Side-chain replacements in a nanobody against a Providencia Sel1 repeat protein

The target is a Sel1 repeat family protein from Providencia, possibly one domain of it: MIALSYPLNSIYKKYANKPSDPMAQFYLAEMYFEGKGVSKNYSRAIEWYIKSANQGYADAQLELGYLYYYGDVIKQDKDKASELFKKACLNGIEDYDELCAEWR

The starting nanobody, numbered sequentially along its chain, is: QVQLVESGGGSVQAGGSLRLSCAASGNINSIRVYGWFRQGPGKEREGVASIATLFAYTYYTDSVKGRFTISQDNAKNTIYLQMNSLKPEDTAMYFCAGSLLVRGLRLNADSFSYWGRGTQVTVSS

In silico complex, binder last:
Amino acid sequence: MIALSYPLNSIYKKYANKPSDPMAQFYLAEMYFEGKGVSKNYSRAIEWYIKSANQGYADAQLELGYLYYYGDVIKQDKDKASELFKKACLNGIEDYDELCAEWR
Amino acid sequence: QVQLVESGGGSVQAGGSLRLSCAASGNINSIRVYGWFRQGPGKEREGVASIATLFAYTYYTDSVKGRFTISQDNAKNTIYLQMNSLKPEDTAMYFCAGSLLVRGLRLNADSFSYWGRGTQVTVSS
């Protein structure tokens, strides 16, 4: 089951009506990053990740940190990645205990 | 643009061991997480184990903790699942999957964009 027939419309409708909400911004970023329901667009995905991360949303800080660390769709910046990993851990990212032990 | 090919499946007696392999090729530099999923007869697909490509952080579903180990060999672009102490309940088609998202580590299937065709594991009592 490749593109799972997932109720994307109901979840995206829920968050698309709240464009200033950091969780909604995070899910919009993932839509553009993967091309789910919209054409893939890394520039728009990164803009939404940044907005969400700037509001302290830990999952967005984690994903954006990985983007800066890999440097495949945005220019690599490992110092910025390190700061984002630290922020994600301070904001209570769940189930990443190994990362948070390393990047405190 | 990413291909995942599983191998190492087969039949084994309960209590036995198998090692699955997943050969990854194509544009794999973007893969953040590799995961193993399985689907037993008449069941929904479920997550088994995952590994983040950066720092090799791992995650396991409760039913396999202590029995299964996921690992990676970056030189061979291959992900392994070592399955020990196998039970009849482990009988399933096993799928290798790749995610562009770090949150795929938690084995949420909708986070995985690339899937192999699967390899059958059959555990007889």

All structures and binding effects described here are computer predictions, and none comes from an experiment.

Trial 1 makes the replacement Ser30Thr in the binder's CDR1, and the design ranks about level with the start. Serine only grazes the target's Asp72, and threonine finds no lasting partner, so the extra methyl group seems to matter little. The starting design remains the current lead.

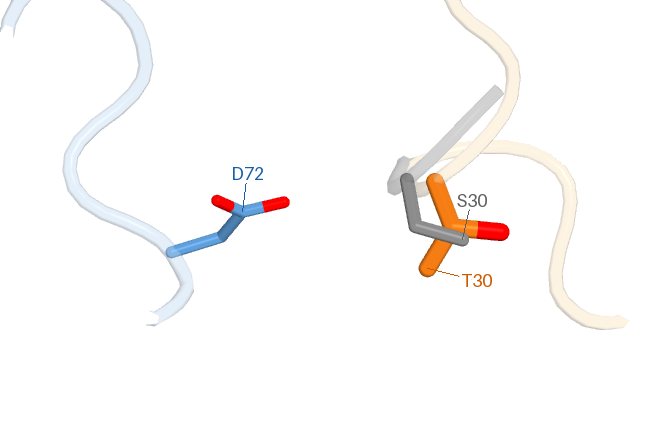
Ser30Thr beside target Asp72, with the old side chain gray, the new one orange and target residues blue. Each close-up shows one of several predicted models, with close polar atoms joined by dashes; the text counts only contacts that most of the models share.

Trial 2 combines Phe55Asp in CDR2 with Ser113Gly in CDR3 and is predicted to weaken binding greatly. Phe55 lies against the target's Tyr69 and Trp103, whereas Ser113 only brushes target Glu34. The variant cannot be placed reliably. Putting a charge against aromatic rings is the likelier cause, though the two changes are not separated.

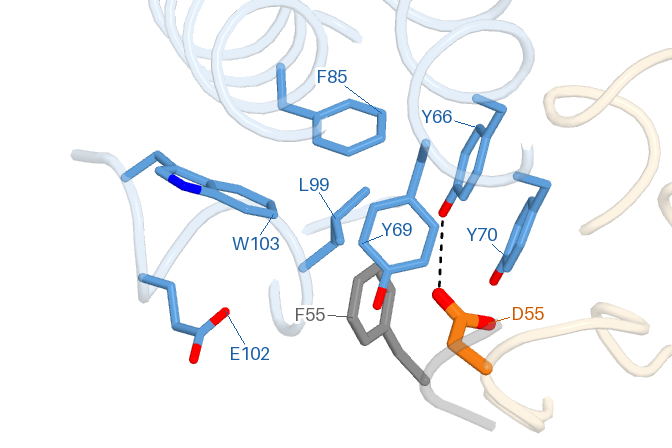
Phe55Asp with target Tyr69, Trp103 and their neighbors.

Trial 3 brings Leu100Lys and Ser111Thr to CDR3, and the predicted effect is neutral. The original residues hardly reach the target's Phe33 and Glu34, respectively. The lysine sits near the like charge of target Lys40, and the threonine has no stable contact. These peripheral positions appear tolerant, but neither replacement is kept.

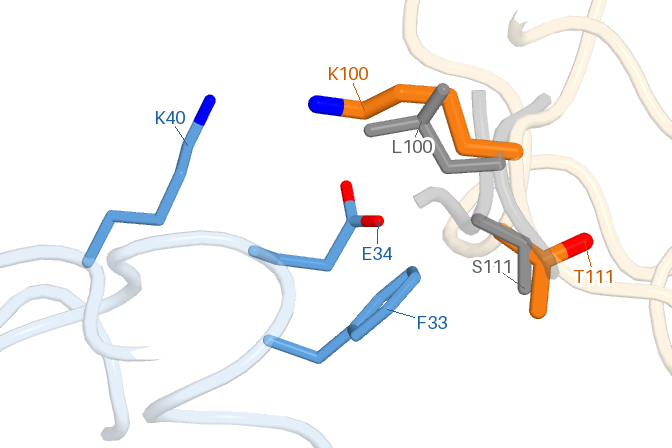
Leu100Lys and Ser111Thr with target Phe33, Glu34 and Lys40.

Trial 4, Phe55Ser with Tyr57Ile in CDR2, ranks far lower. Tyr57 rests on the target's Glu98 and Leu99 and hydrogen-bonds to target Glu102 and the Leu99 backbone. With both aromatic rings gone, no dependable binding position emerges, and either loss could be responsible.

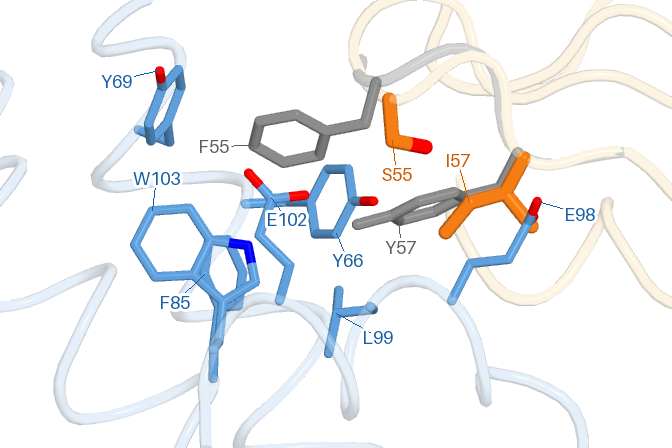
Tyr57Ile and Phe55Ser laid onto the earlier pose, with target residues including Tyr69, Glu98, Leu99 and Trp103.

Trial 5 tests Arg32Asn in CDR1, and the predicted effect is strongly negative. The arginine lies along target Tyr70 and forms a salt bridge with target Asp72. Asparagine, short and neutral, leaves the model unsure where the nanobody sits. Arginine's reach, its charge or both evidently matter here.

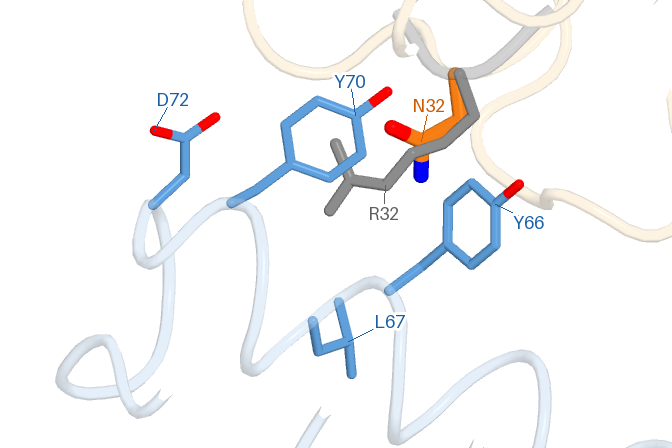
Arg32Asn with target Tyr66, Leu67, Tyr70 and Asp72.

Trial 6 pairs Ile31Trp in CDR1 with Val102Ala in CDR3 and is predicted to strengthen binding. Ile31 scarcely meets target Tyr70, and tryptophan makes no persistent contact. Alanine gives up valine's packing on the target's Glu63 and Tyr96 but keeps the backbone hydrogen bonds to both, and still touches target Leu62 and Tyr66.

The nanobody also shifts. Its Arg32 pairs with target Glu63, its Ala52 meets target Tyr96, and its Thr53 loses a hydrogen bond to target Tyr70. A smaller residue at 102 may permit this new seating, although the tryptophan could contribute indirectly. Both replacements enter the current lead.

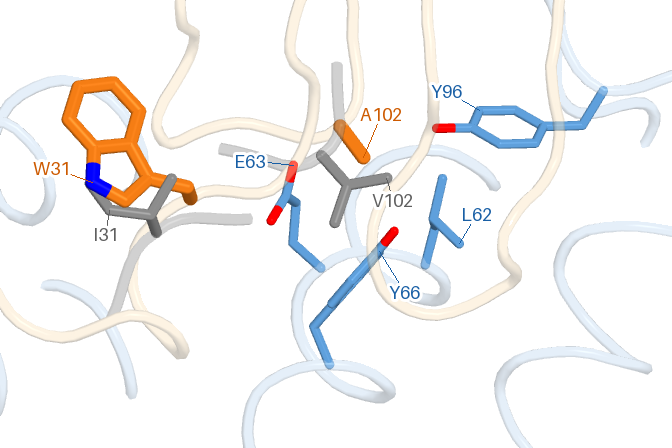
Val102Ala, made with Ile31Trp, among target Leu62, Glu63, Tyr66 and Tyr96.

Trial 7 makes Tyr57Ser in CDR2, and the design ranks higher. Serine gives up tyrosine's contacts with target Leu99, but still packs against the target's Tyr96 and Glu98 and hydrogen-bonds to the backbone of Glu98 as well as its side chain. Elsewhere, binder Ser30 gains a hydrogen bond to target Asp72, and binder Tyr59 reaches target Asp95. A compact hydroxyl side chain seems to fit better than a large one, and Ser57 is carried forward.

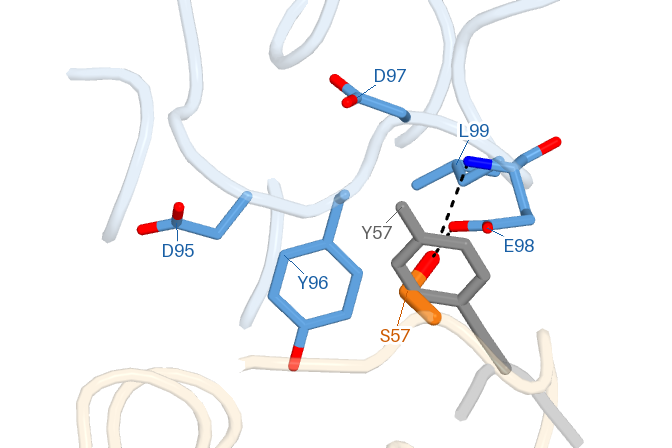
Tyr57Ser beside the target stretch from Asp95 to Leu99.

Trial 8, Ala52Asn in CDR2, is predicted to weaken binding. Asparagine retains alanine's packing on target Tyr96 and adds hydrogen bonds to it and to target Tyr66, while binder Ser57 loses its bond to the target's Glu98 backbone. The new bonds may not repay the cost of crowding the site and stripping water from an amide.

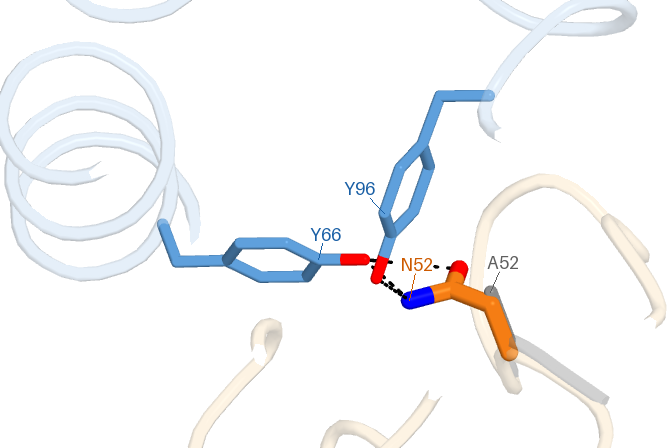
Ala52Asn with target Tyr66 and Tyr96.

Trial 9 joins Thr53Ile in CDR2 to Ala102Leu in CDR3, with a large negative predicted effect. Position 53 only skims target Tyr70 before and after. Leucine packs more widely than alanine, reaching the target's Glu63 and Tyr96, but the backbone hydrogen bond to Glu63 disappears. Its bulk may push the loop out of place, though a contribution from the isoleucine cannot be excluded.

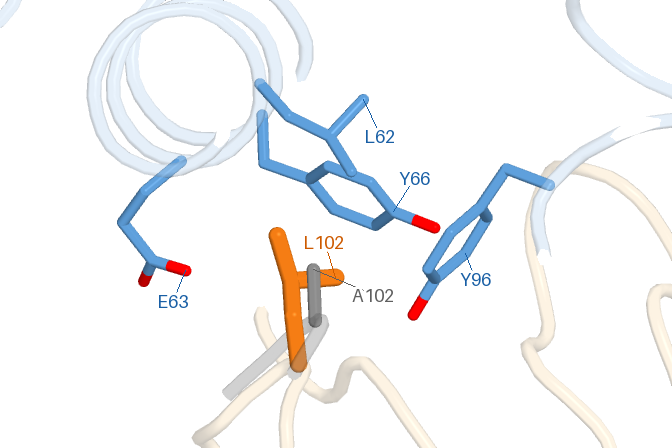
Ala102Leu among target Leu62, Glu63, Tyr66 and Tyr96.

Trial 10 combines Ser30Ile with Ser57Tyr and ranks lower. Isoleucine cannot make serine's hydrogen bond to target Asp72, although the binder's Asn27 and Asn29 now bond there. Tyrosine regains contact with target Leu99 but lacks the bond to the target's Glu98 backbone. This agrees with trial 7, without revealing what Ile30 costs on its own.

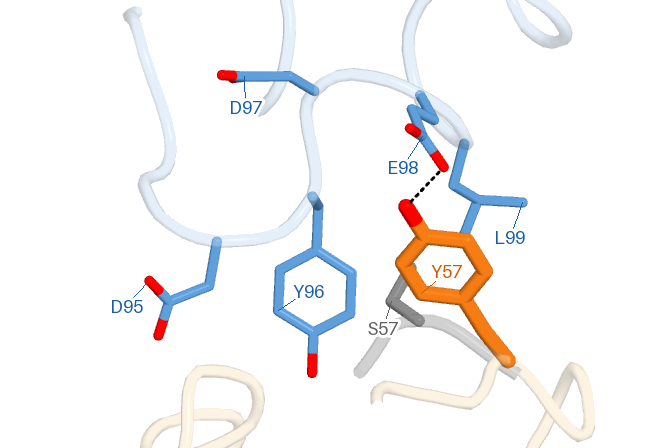
Ser57Tyr beside the target stretch from Asp95 to Leu99.

Trial 11, Phe55Leu with Ala102Asn, is predicted to weaken binding sharply. In the current lead, Phe55 nestles among the target's Tyr66, Phe85, Tyr96 and Leu99, and Ala102 fits against target Leu62 and Tyr66. The variant yields no trustworthy arrangement. Leucine may underfill the first site, or asparagine may be too large and polar for the second.

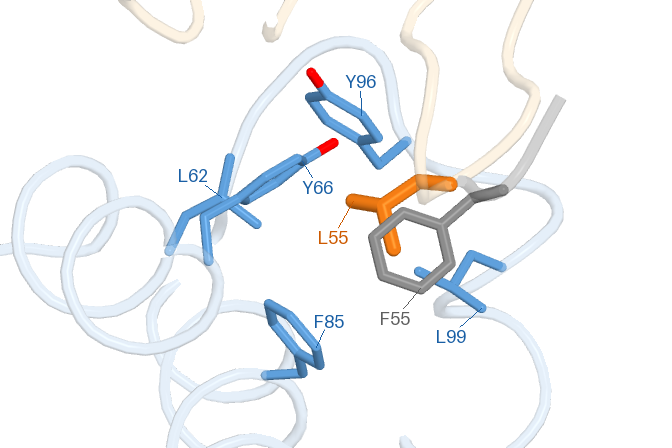
Phe55Leu with target Leu62, Tyr66, Phe85, Tyr96 and Leu99.

Trial 12 introduces Thr53Pro and Tyr59Lys in CDR2, and the predicted effect is positive. Proline loses threonine's faint touch on target Tyr70. Lysine keeps tyrosine's packing on target Asp95 and adds a salt bridge to it, while binder Ser57 lets go of the target's Glu98 backbone. Charge pairing is a plausible source of the gain, but proline may also stiffen the loop. Both join the current lead.

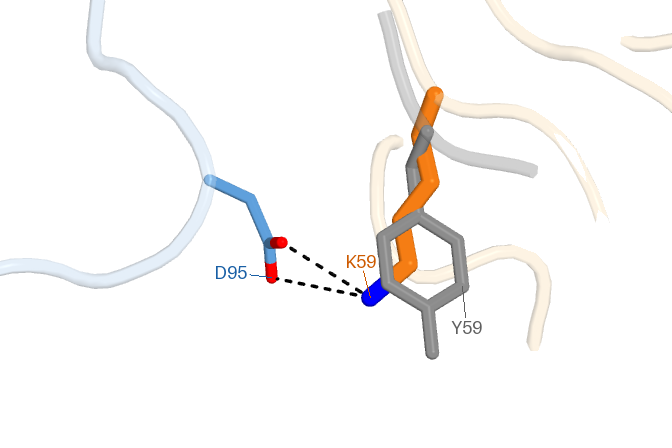
Tyr59Lys beside target Asp95.

Trial 13 makes Leu105Tyr in CDR3, and the design ranks lower. Both side chains lie against the target's Asp95 and Tyr96, but with tyrosine present, the binder's Ala52 and Ser57 lose contact with Tyr96. The larger ring probably disturbs this shared packing, despite new contacts made by binder Arg32 and Arg106.

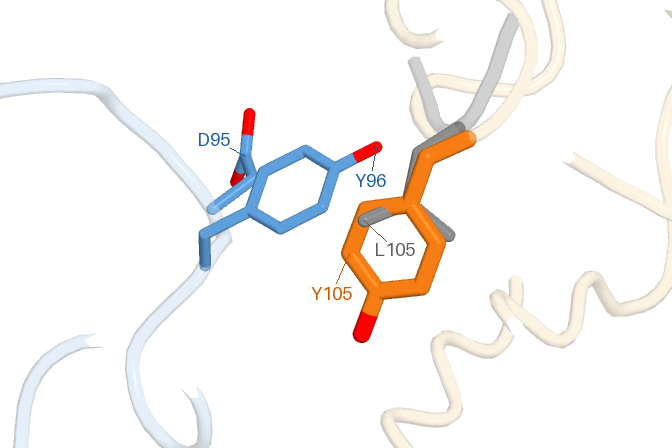
Leu105Tyr with target Asp95 and Tyr96.

Trial 14, Asn29Tyr in CDR1 with Ala56Leu in CDR2, leaves predicted binding essentially unchanged. Old and new residues alike only graze the target, at Tyr70 and Glu98 respectively. Added bulk at the rim seems to achieve little, and the current lead stands.

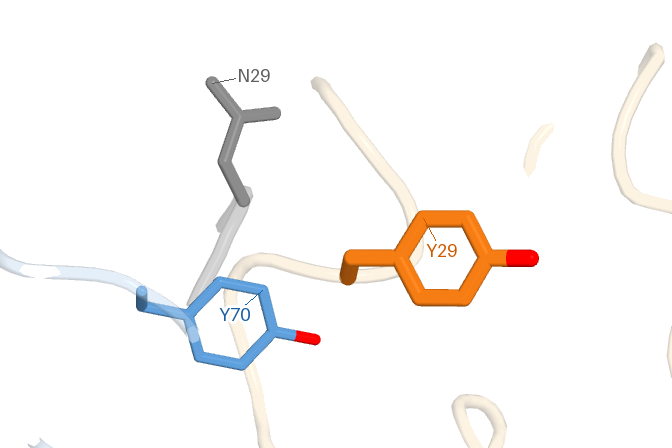
Asn29Tyr near target Tyr70, with the old binder laid onto the new pose.

Trial 15 tests Leu105Asn and is predicted to weaken binding. Leucine's packing on the target's Asp95 and Tyr96 gives way to a backbone hydrogen bond with Asp95. The nanobody shifts, and its Ser30 loses the bond to target Asp72. Together with trial 13, this suggests that position 105 suits a medium-sized nonpolar side chain.

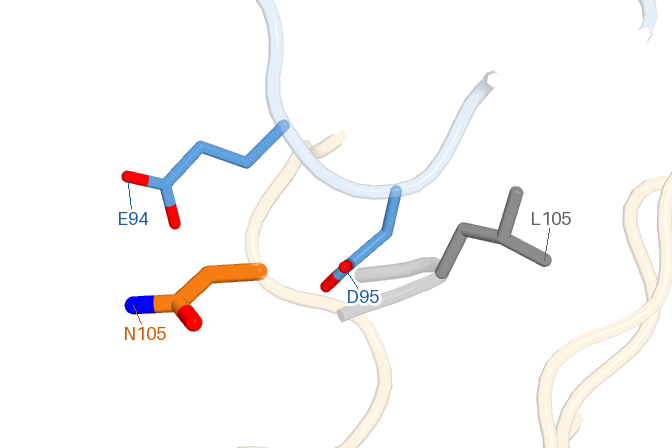
Leu105Asn near target Glu94 and Asp95, with the old binder laid onto the new pose.

Trial 16 pairs Leu54Gln with Phe55Ile in CDR2 and ranks far lower. Leu54 packs against the target's Tyr66, Tyr69 and Phe85, whereas glutamine lies on Tyr69 and Tyr70, with a backbone hydrogen bond to Tyr69. Isoleucine keeps phenylalanine's contacts with target Tyr66 and Leu99 but misses Phe85 and Tyr96. Neither new residue reaches Phe85, so poorer filling of this hydrophobic patch is the likely explanation.

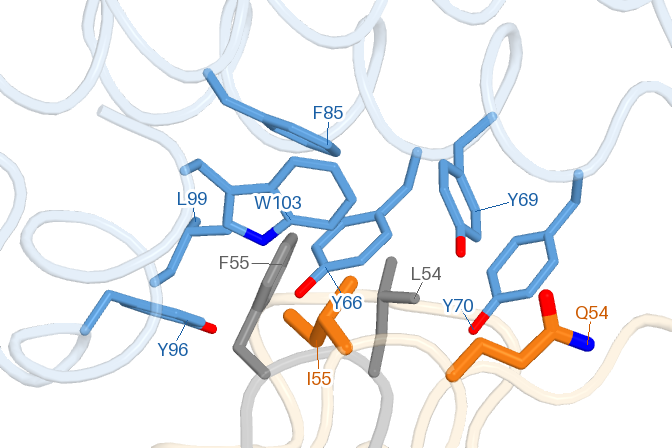
Phe55Ile and Leu54Gln with target residues including Tyr66, Tyr69, Phe85 and Tyr96.

Trial 17 combines Leu54Tyr in CDR2 with Asp110Tyr in CDR3, and the predicted effect is strongly negative. Tyr54 retains only target Tyr69 among leucine's partners. Asp110 hardly meets target Lys36, while Tyr110 bonds to it through the backbone and rests on target Tyr6. Lost packing at position 54 may outweigh these gains, though neither replacement is tested alone.

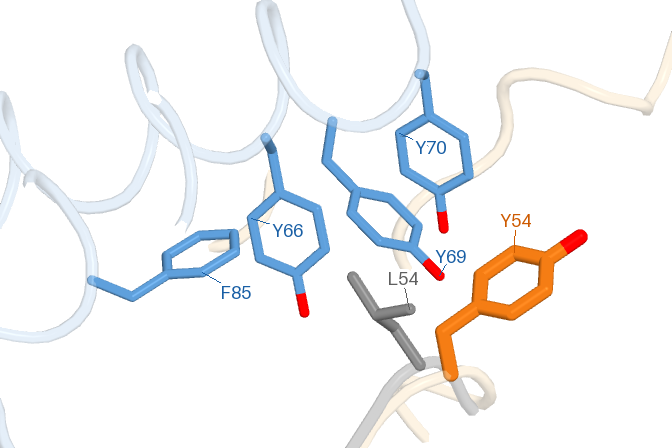
Leu54Tyr with target Tyr66, Tyr69, Tyr70 and Phe85.

The best design is the product of trial 12, carrying Ile31Trp, Thr53Pro, Tyr57Ser, Tyr59Lys and Val102Ala. It ranks far higher than the start, and its interface is predicted with confidence.

Its sequence is: QVQLVESGGGSVQAGGSLRLSCAASGNINSWRVYGWFRQGPGKEREGVASIAPLFASTKYTDSVKGRFTISQDNAKNTIYLQMNSLKPEDTAMYFCAGSLLARGLRLNADSFSYWGRGTQVTVSS

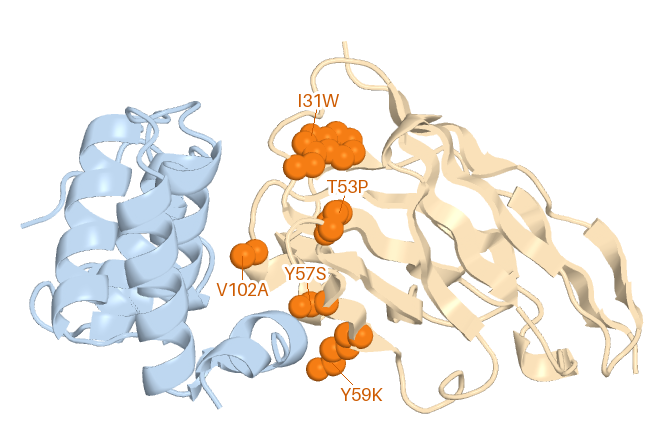
The final complex, with the target pale blue, the binder pale orange and side chains that differ from the start as orange spheres.

The predictions favor a binder that covers the target's hydrophobic patch of Tyr66, Tyr69, Phe85, Tyr96 and Leu99 with Leu54 and Phe55. Every variant altering either ranks far lower, although each carries a second replacement. Around target Tyr96, fit appears to count for more than size, favoring alanine at binder position 52, serine at 57, leucine at 105 and probably alanine at 102, whose backbone bonds to target Glu63 and Tyr96.

The modelled interface also answers the target's acidic residues. Binder Lys59 pairs with Asp95, binder Arg103 with Glu30, and binder Arg106 with Asp59 and Asp95, while binder Leu101 covers the target's Glu30, Phe33 and Glu34. Positions 101, 103 and 106 are never varied, so their preferences remain untested. Binder Arg32 appears worth keeping, even though it ends up against target Tyr66 with no salt bridge.

The predictions argue against polar residues in the hydrophobic patch, extra bulk at the snug positions, and trading good packing for a hydrogen bond, and they give little reason to enlarge side chains at binder rim positions such as 29 and 56.